Researcher: The target is an OmpA-like domain-containing protein from an unclassified Halomonas, possibly just one domain of it.

Its sequence is: MLGAFEGDVSVEGHTDSIPIATARFPSNWELSSARAIAVLRYLAELGIDIERLRAVGYAETRPLESNDSAEGRAMNRRVELLLKQELGAR

The starting binder, an antibody Fv, is: VH: DVQLKQSGPGLVQPSQSLSITCTVSGFPLRSYIFHWVRQSPGKGLEWLGVIISKEFVAYNAAFISRLTISKDNSKSQVFFKMNSLQANDTGIYYCGRDDFAMNIEYWGQGTSVTVSS VL: DIQMTQTTSSLSASLGDRVTISCRASQDISNFLNWYQQKPDGTVKLLIYYADSLESGVPSRFSGSGSGTDYSLTISNLEQEDIATYFCQQGLTIGLTFGGGTKLEIK

Computed backbone of the complex, before any changes:
Amino acid sequence: MLGAFEGDVSVEGHTDSIPIATARFPSNWELSSARAIAVLRYLAELGIDIERLRAVGYAETRPLESNDSAEGRAMNRRVELLLKQELGAR
Amino acid sequence: DVQLKQSGPGLVQPSQSLSITCTVSGFPLRSYIFHWVRQSPGKGLEWLGVIISKEFVAYNAAFISRLTISKDNSKSQVFFKMNSLQANDTGIYYCGRDDFAMNIEYWGQGTSVTVSS
Amino acid sequence: DIQMTQTTSSLSASLGDRVTISCRASQDISNFLNWYQQKPDGTVKLLIYYADSLESGVPSRFSGSGSGTDYSLTISNLEQEDIATYFCQQGLTIGLTFGGGTKLEIK
């Protein structure tokens, strides 16, 4: 399983629109970035070359569903892996 | 809301295979990480593996030769298959969603598995 | 592997008591320590993450403390619903490892 994919991996974190302000996560920017970094660390421990990895936090700016309902907000809280071909565009 | 619902056979004969399906709802499966853990009388809670994505899966070294974890994002299902079961594989098997911190925030209800002699 | 030890396997207490459950890691885990509650029917839920952070929806009578290799879960004002087995777990590395559990009974 490890090493089957050779391209770059972008780890992209997202939140819902509910504001957060804790000591560890002053905003949804810190929260979404921390989620992405956590997943990146998993990939690095699996042996993925760290030069192939990046982590990006989007906060609440890229919703999948409406933030007006609890169901929509649950769909927005997520981490996505974007698998980029080694030969593809950047 | 978030639910992890497990199915699969409860009684397995020795040397047969165990298959468990964890069906999730309330969130997009593709965007989350899932662990499998079992609880046995002799060993307590034991981590079996994690699926980060269809491309990235890790297994406990003790199980890697006989365990496969996979998923179908379109069906919102995570799959667990373990071959060559023996009596000491008897226990309760759980799927669990990681909250992005190497923990398990939401657990399935568990699947009780008995390997008869 | 990082080994997690809960030396107390079972413990009895009275309603209203303050109870402390201990957990020790075989190496420094830098507060990557989680606590779980398993009810008698087998249902499991996360109580505490990152050593001392309370999971949403968990009553405030639960608290976590510790650092390095030594961690504790404290339940103040024990209630009937707290009858359960409590597990610690390290989340520092891939391969989550769990303590042996501490079964709490109300006398």
């Amino acid at each position: 399983m490890l090493g089957a994919f050779e391209g770059d991996v972008s780890v992209e974190g997202h939140t819902d629109s509910i504001p957060i302000a804790t000591a560890r996560f002053p905003s949804n920017w810190e929260l979404s970035s921390a989620r992405a970094i956590a997943v990146l660390r998993y990939l690095a421990e699996l042996g993925i070359d760290i030069e192939r990895l990046r982590a990006v936090g989007y906060a609440e700016t890229r919703p999948l569903e409406s933030n007006d309902s609890a169901e929509g907000r649950a769909m927005n809280r997520r981490v996505e892996l974007l698998l980029k071909q080694e030969l593809g565009a950047r | 809301d978030v639910q992890l619902k497990q199915s699969g056979p409860g009684l397995v004969q020795p040397s047969q295979s165990l298959s468990i399906t964890c069906t999730v709802s309330g969130f997009p499966l593709r965007s989350y990480i899932f662990h499998w853990v079992r609880q046995s009388p002799g060993k307590g809670l034991e981590w079996l593996g994690v699926i980060i994505s269809k491309e990235f899966v890790a297994y406990n070294a003790a199980f890697i030769s006989r365990l496969t974890i996979s998923k179908d994002n379109s069906k919102s299902q995570v799959f667990f298959k373990m071959n060559s079961l023996q009596a000491n594989d008897t226990g309760i098997y759980y799927c669990g969603r990681d909250d992005f911190a190497m923990n398990i925030e939401y657990w399935g209800q568990g699947t009780s598995v008995t390997v008869s002699s | 592997d990082i080994q997690m030890t809960q030396t107390t396997s079972s413990l009895s207490a009275s309603l209203g008591d303050r109870v402390t459950i201990s957990c020790r890691a075989s190496q420094d885990i830098s507060n990557f320590l989680n606590w779980y509650q398993q009810k008698p029917d087998g249902t499991v839920k996360l109580l505490i993450y990152y050593a001392d952070s309370l999971e949403s929806g968990v009553p405030s009578r639960f608290s976590g403390s510790g650092s390095g290799t030594d961690y504790s879960l404290t339940i103040s004002n024990l209630e009937q619903e707290d009858i359960a087995t409590y597990f610690c777990q390290q989340g520092l590395t891939i391969g989550l490892t769990f303590g042996g559990g501490t079964k709490l009974e109300i006398k």

Where does it sit?

Modeller: It covers a helix face, the neighbouring strands and several loops. All structures and effects on binding here are computed, not measured. Binder residues carry HC or LC for heavy or light chain, and unprefixed residues are the target's. Numbering runs sequentially along each chain, without an antibody scheme.

Researcher: What does the candidate HC A101G/LC S53D do?

Modeller: It is predicted to boost binding and becomes the incumbent, the design on which further substitutions are made. In CDR-L2, LC S53 has no stable target contact, whereas the aspartate forms a salt bridge with loop residue R24. HC position 101 in CDR-H3 makes no lasting contact either way. The charge pair is the likelier cause, though the two substitutions are not separated.

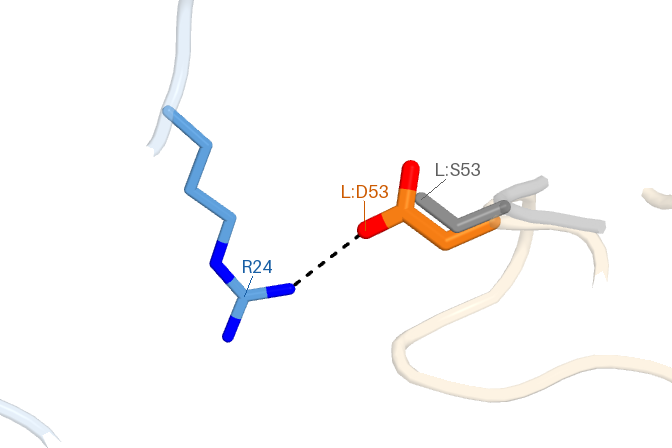
LC S53D beside R24, with the old side chain gray, the new one orange and target residues blue. The close-ups each come from a single predicted structure, whose polar contacts are dashed; some don't hold up in repeat predictions, and the text doesn't count them.

Researcher: How about HC I33M/LC Y50G/LC D53V?

Modeller: That is predicted to be strongly deleterious, so the incumbent stays. There, HC I33 lies against V39 and Y42, while LC Y50 packs against R24 and LC D53 pairs with its charge. The candidate cannot be placed reliably, so its contacts are unknown. Removing both partners of R24 is one plausible cause.

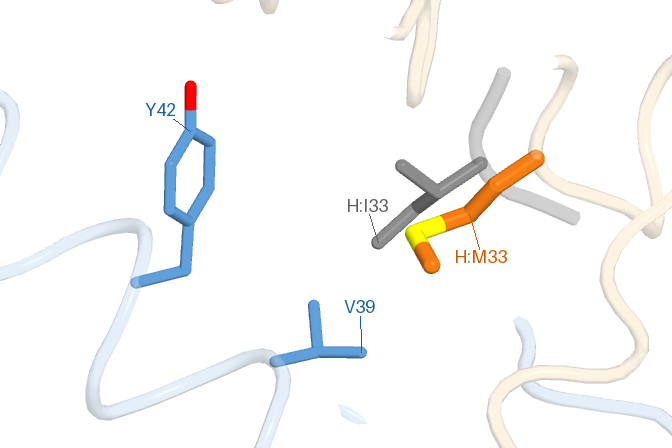
HC I33M with V39 and Y42.

Researcher: And HC F34V/LC T93R?

Modeller: This pair is predicted to be beneficial, and both substitutions carry forward. In CDR-L3, LC T93 only grazes E45 on the helix, but the longer, positive arginine makes a salt bridge with it. HC position 34 has no persistent target contact before or after, so any contribution from it is presumably indirect.

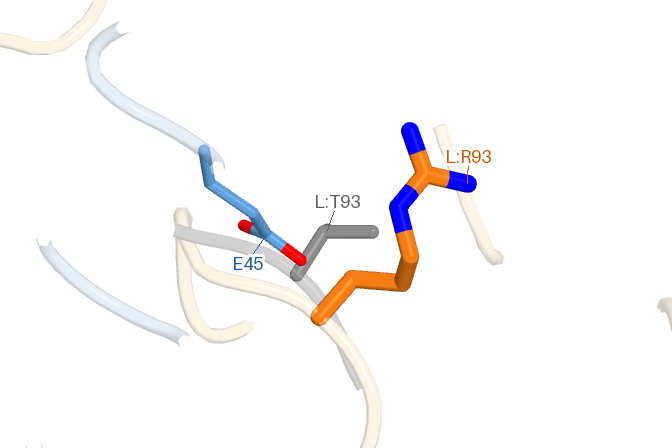
LC T93R with E45.

Researcher: What happens with HC Y32L/HC F100Y/LC L96W?

Modeller: Predicted binding diminishes sharply. HC Y32 in CDR-H1 hydrogen-bonds to the R77 backbone and rests against R77 and R78; leucine does neither. The backbone hydrogen bond between HC S31 and V79 also disappears. HC Y100 keeps the ring's packing and bonds to the V79 backbone, and LC W96 bonds to Y42, but these additions apparently cannot compensate.

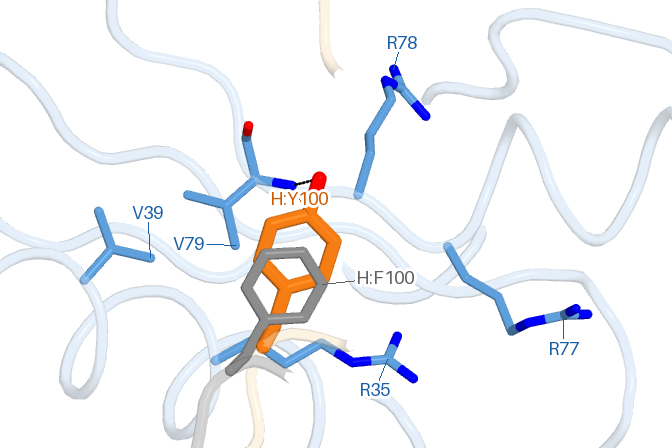
HC F100Y with R35, V39, R78 and V79.

Researcher: What about HC P28A/HC F56L?

Modeller: It is predicted to be highly deleterious. HC F56 in CDR-H2 fills a hydrophobic patch of V9, L43, I48 and L81, while the smaller leucine reaches only L43 and L46. HC A28 gives up the proline's contact with M75, and the HC S31 bond to V79 is lost again. Either substitution could be responsible.

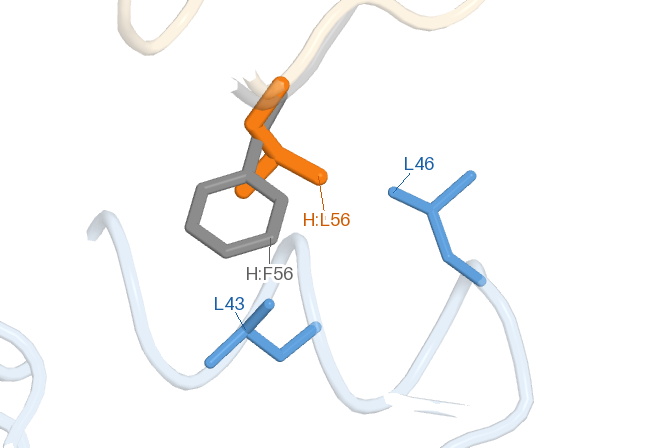
HC F56L with L43 and L46, the old binder laid onto the new pose.

Researcher: And the combination HC F56L/LC Y50H?

Modeller: This too is predicted to diminish binding greatly. LC H50 stays against R24 and adds a hydrogen bond to it. HC L56, however, contacts just L2 and L43, and HC E55 leaves L83. As the leucine is common to both candidates, I infer that the patch favors a large aromatic ring.

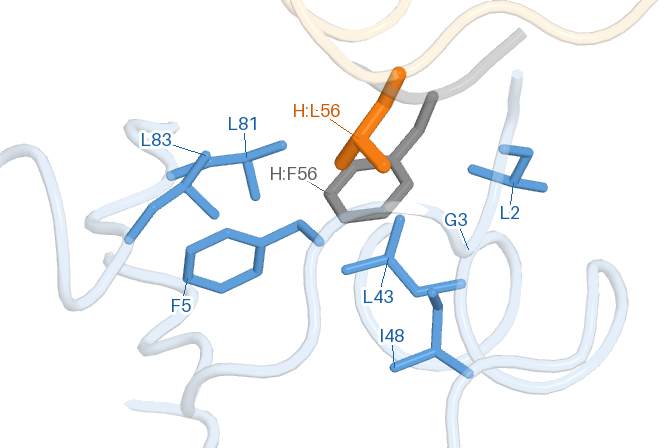
HC F56L with L2, L43, I48, L81 and L83.

Researcher: How does HC M102V/HC E105D/LC I94L fare?

Modeller: It is predicted to boost binding, and all three substitutions join the incumbent. LC L94, like the isoleucine, lies against Y42 and E45 and keeps a backbone hydrogen bond to E45. HC V102 loses the methionine's contact with Y42, and HC position 105 stays off the target. Hydrogen bonds from HC H35 to Y42 and from the LC L92 backbone to R41 also go. The contacts don't explain this gain.

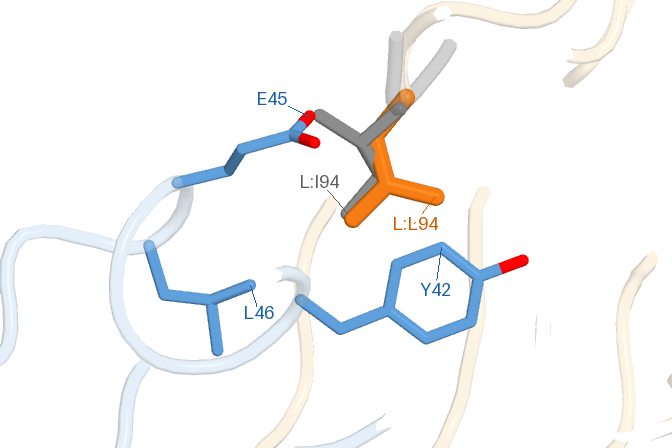
LC I94L with Y42, E45 and L46.

Researcher: What comes of HC P28S/HC E55R?

Modeller: A large drop in predicted binding. HC S28 only brushes M75, where proline offers a nonpolar ring. HC E55 contacts F5 and L83, but arginine retains only F5, and HC Y32 stops packing against R78. The glutamate has no salt bridge to lose, so weaker packing seems the simpler explanation.

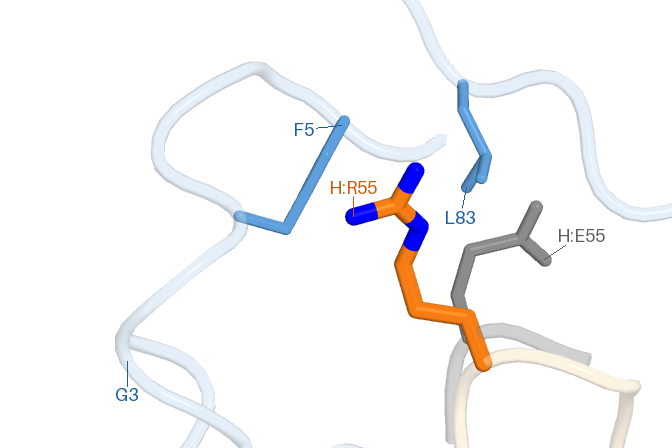
HC E55R with G3, F5 and L83.

Researcher: And HC G26D/HC P28M/HC S31R, all in CDR-H1?

Modeller: Together they are predicted to be severely deleterious. HC S31 sits against R78 and bonds backbone to backbone with V79. Arginine instead gains a salt bridge with E80 but brings its positive charge near R78, and HC Y32 loses its hold on R77 and R78. HC M28 still meets M75, while HC D26 loses only a glancing touch on A74. Bulk and repulsion beside the strand probably outweigh the new bridge.

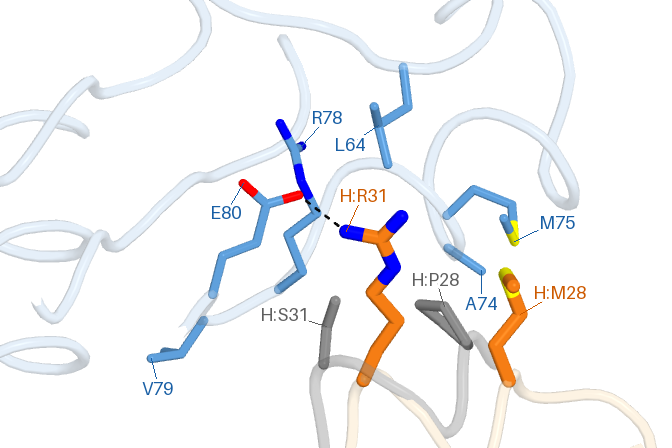
HC S31R/HC P28M with M75, R78, V79 and E80.

Researcher: What about HC P28M/HC H35Q/HC G101L?

Modeller: Binding is predicted to diminish markedly. HC M28 adds L64 to the M75 contact, and HC Q35 hydrogen-bonds to Y42, which the histidine hardly reaches. HC L101 trades faint contacts with A38 and Y42 for one with F25. Elsewhere, LC D53 loses its bridge to R24, HC D98 stops packing against Y42, and LC R93 approaches the like-charged R41. Those indirect changes may be the cost.

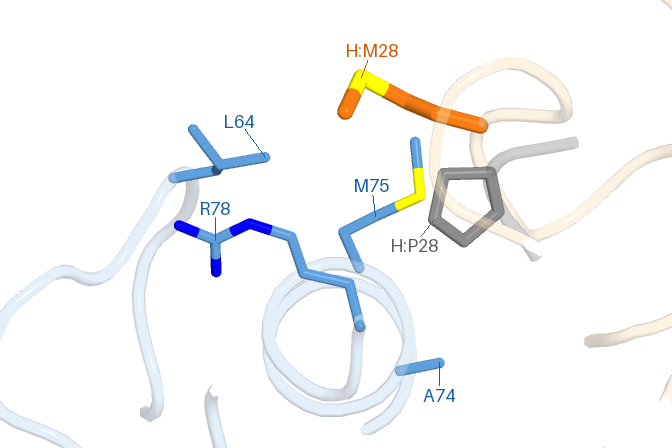
HC P28M with L64, A74, M75 and R78.

Researcher: How does HC F100K/HC G101I/LC D53M compare?

Modeller: It is predicted to be strongly deleterious. HC F100 lies against R35, R78 and V79; lysine contacts R35, V39 and V79, putting a positive side chain into an arginine-rich area. LC M53 cannot form the R24 salt bridge and merely skims T22. HC I101 gains packing with F25, L31, A34 and R35, but the poorer charge match plausibly dominates.

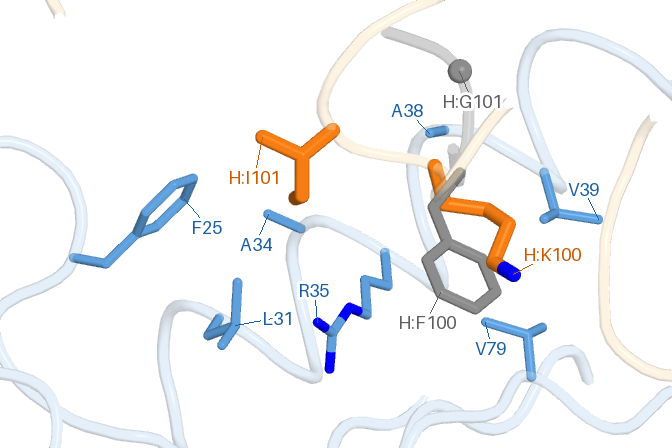
HC F100K/HC G101I with F25, L31, A34, R35, V39 and V79.

Researcher: And HC Y32D/LC L94V?

Modeller: Modelled binding falls steeply. LC V94 preserves the leucine's contacts and adds L46. HC D32, though, loses everything the tyrosine holds, and HC S31 lets go of R78 and V79. A negative charge near R77 and R78 seems no replacement for the ring and its hydrogen bond.

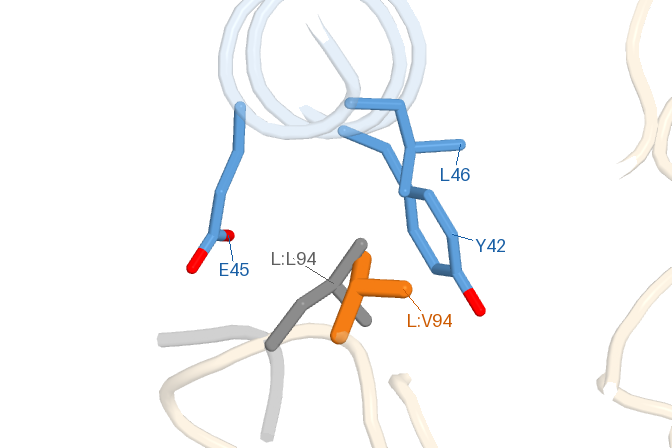
LC L94V with Y42, E45 and L46.

Researcher: What does HC F56N/HC G101F do?

Modeller: It is predicted to diminish binding greatly. In the incumbent, HC F56 touches G3, F5, V9, L43, I48 and L81. The small, polar asparagine meets only L43 and L46, and HC E55 loses F5 and L83. HC F101 packs widely, against F25, L31, A34, R35 and A38, yet this apparently does not make up for the vacated patch.

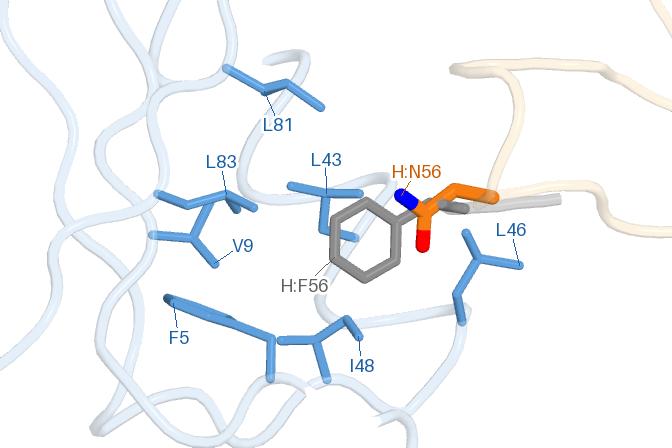
HC F56N with F5, V9, L43, L46, I48 and L81.

Researcher: How about HC G101A/HC V102F?

Modeller: The predicted effect is heavily deleterious. HC A101 has no stable contact, while HC F102 reaches A38, R41 and Y42, which valine does not. LC R93 regains its E45 bridge, which has lapsed in the incumbent. However, HC D98 loses packing with Y42, and HC E55 and HC F56 both leave F5. The added bulk may unsettle the fit, but the contacts give no clear cause.

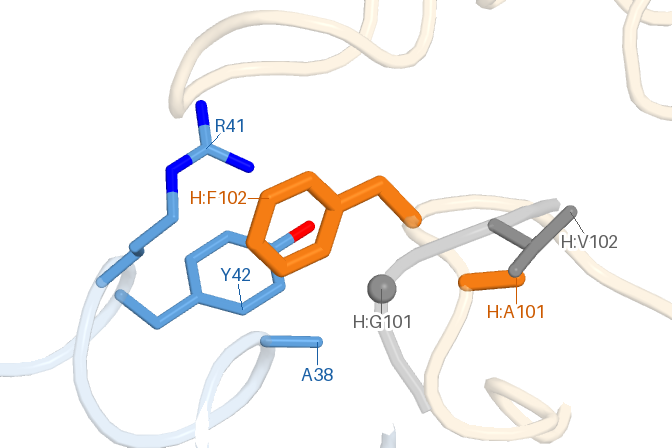
HC V102F/HC G101A with A38, R41 and Y42.

Researcher: And HC Y32A/LC Y50P?

Modeller: Expected binding diminishes sharply. LC P50 still rests against R24, but HC A32 loses the tyrosine's contacts with R77 and R78. The HC S31 bond to V79 vanishes, as it does with leucine or aspartate at HC position 32. That pattern suggests the tyrosine helps hold CDR-H1 against the strand.

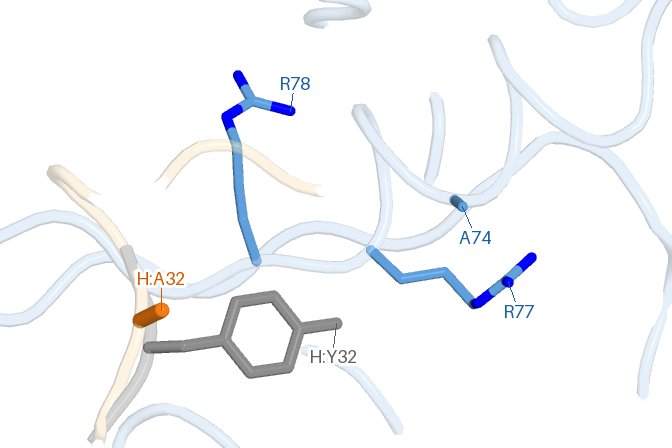
HC Y32A with A74, R77 and R78.

Researcher: What happens with HC P28K/HC F56N/HC F100P?

Modeller: It is predicted to be severely deleterious, and the binder shifts on the target. HC K28 contacts A74 instead of M75, HC N56 meets only L2 and L43, and HC P100 keeps R35 but loses R78 and V79. The HC S31 backbone bond goes too. Several packing sites weaken at once, so no single substitution can take the blame.

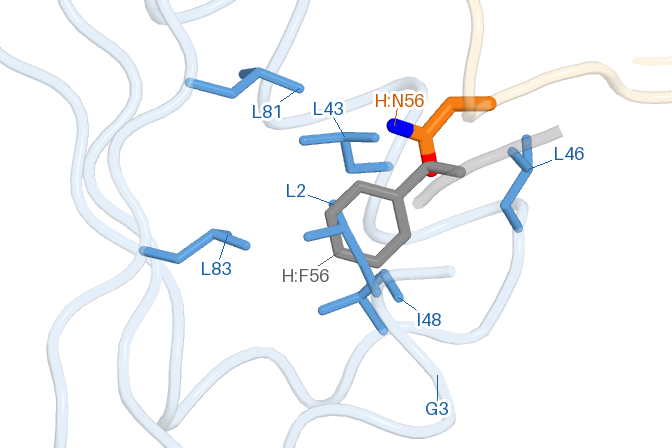
HC F56N with L2, L43, I48 and L81.

Researcher: And HC E55M/LC R93F/LC L94Y?

Modeller: This is predicted to diminish binding substantially. LC F93, like the arginine, only grazes E45, and LC Y94 keeps the leucine's contacts. HC M55 adds L2 to F5 and L83, but its neighbour HC F56 loses F5 and V9, and HC I33 leaves V39. The new side chains may disturb existing packing.

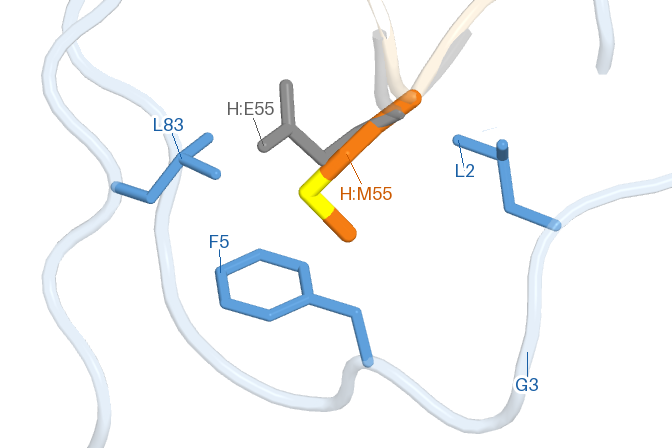
HC E55M with L2, G3, F5 and L83.

Researcher: Which design is best overall?

Modeller: The incumbent carrying HC F34V/HC A101G/HC M102V/HC E105D and LC S53D/LC T93R/LC I94L. It is predicted to bind far better than the start, and its interface is modelled with confidence.

Its sequence is: VH: DVQLKQSGPGLVQPSQSLSITCTVSGFPLRSYIVHWVRQSPGKGLEWLGVIISKEFVAYNAAFISRLTISKDNSKSQVFFKMNSLQANDTGIYYCGRDDFGVNIDYWGQGTSVTVSS VL: DIQMTQTTSSLSASLGDRVTISCRASQDISNFLNWYQQKPDGTVKLLIYYADDLESGVPSRFSGSGSGTDYSLTISNLEQEDIATYFCQQGLRLGLTFGGGTKLEIK

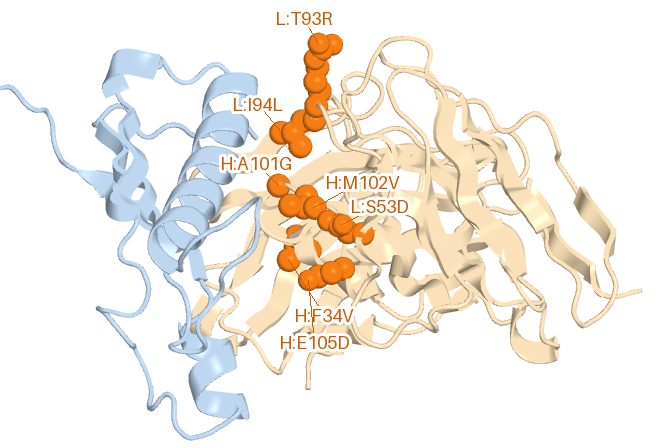
The whole final complex, with the target pale blue, the binder pale orange and side chains that differ from the start as orange spheres.

Researcher: What does this target want from a binder?

Modeller: The predictions favor three aromatic anchors, although substitutions come in groups, so individual roles are inferred. HC F56 fills the hydrophobic patch around V9, L43, I48 and L81. HC Y32 holds R77 and R78, beside a small HC S31 whose backbone bonds to V79. HC F100 lies across R35, R78 and V79.

Around these, they favor HC P28 against M75, aliphatic side chains at HC I33, HC I52 and LC L94 along the helix bearing Y42, and a hydrogen bond from HC D98 to that tyrosine. R24 is best served by an acidic LC D53 with LC Y50 alongside. Arginine at LC position 93 can pair with E45, but that bridge is not constant.

They disfavor shrinking the aromatic anchors, adding positive charge near R35 or R78, and enlarging HC positions 101 and 102. New contacts are not predicted to pay when they come at the anchors' expense.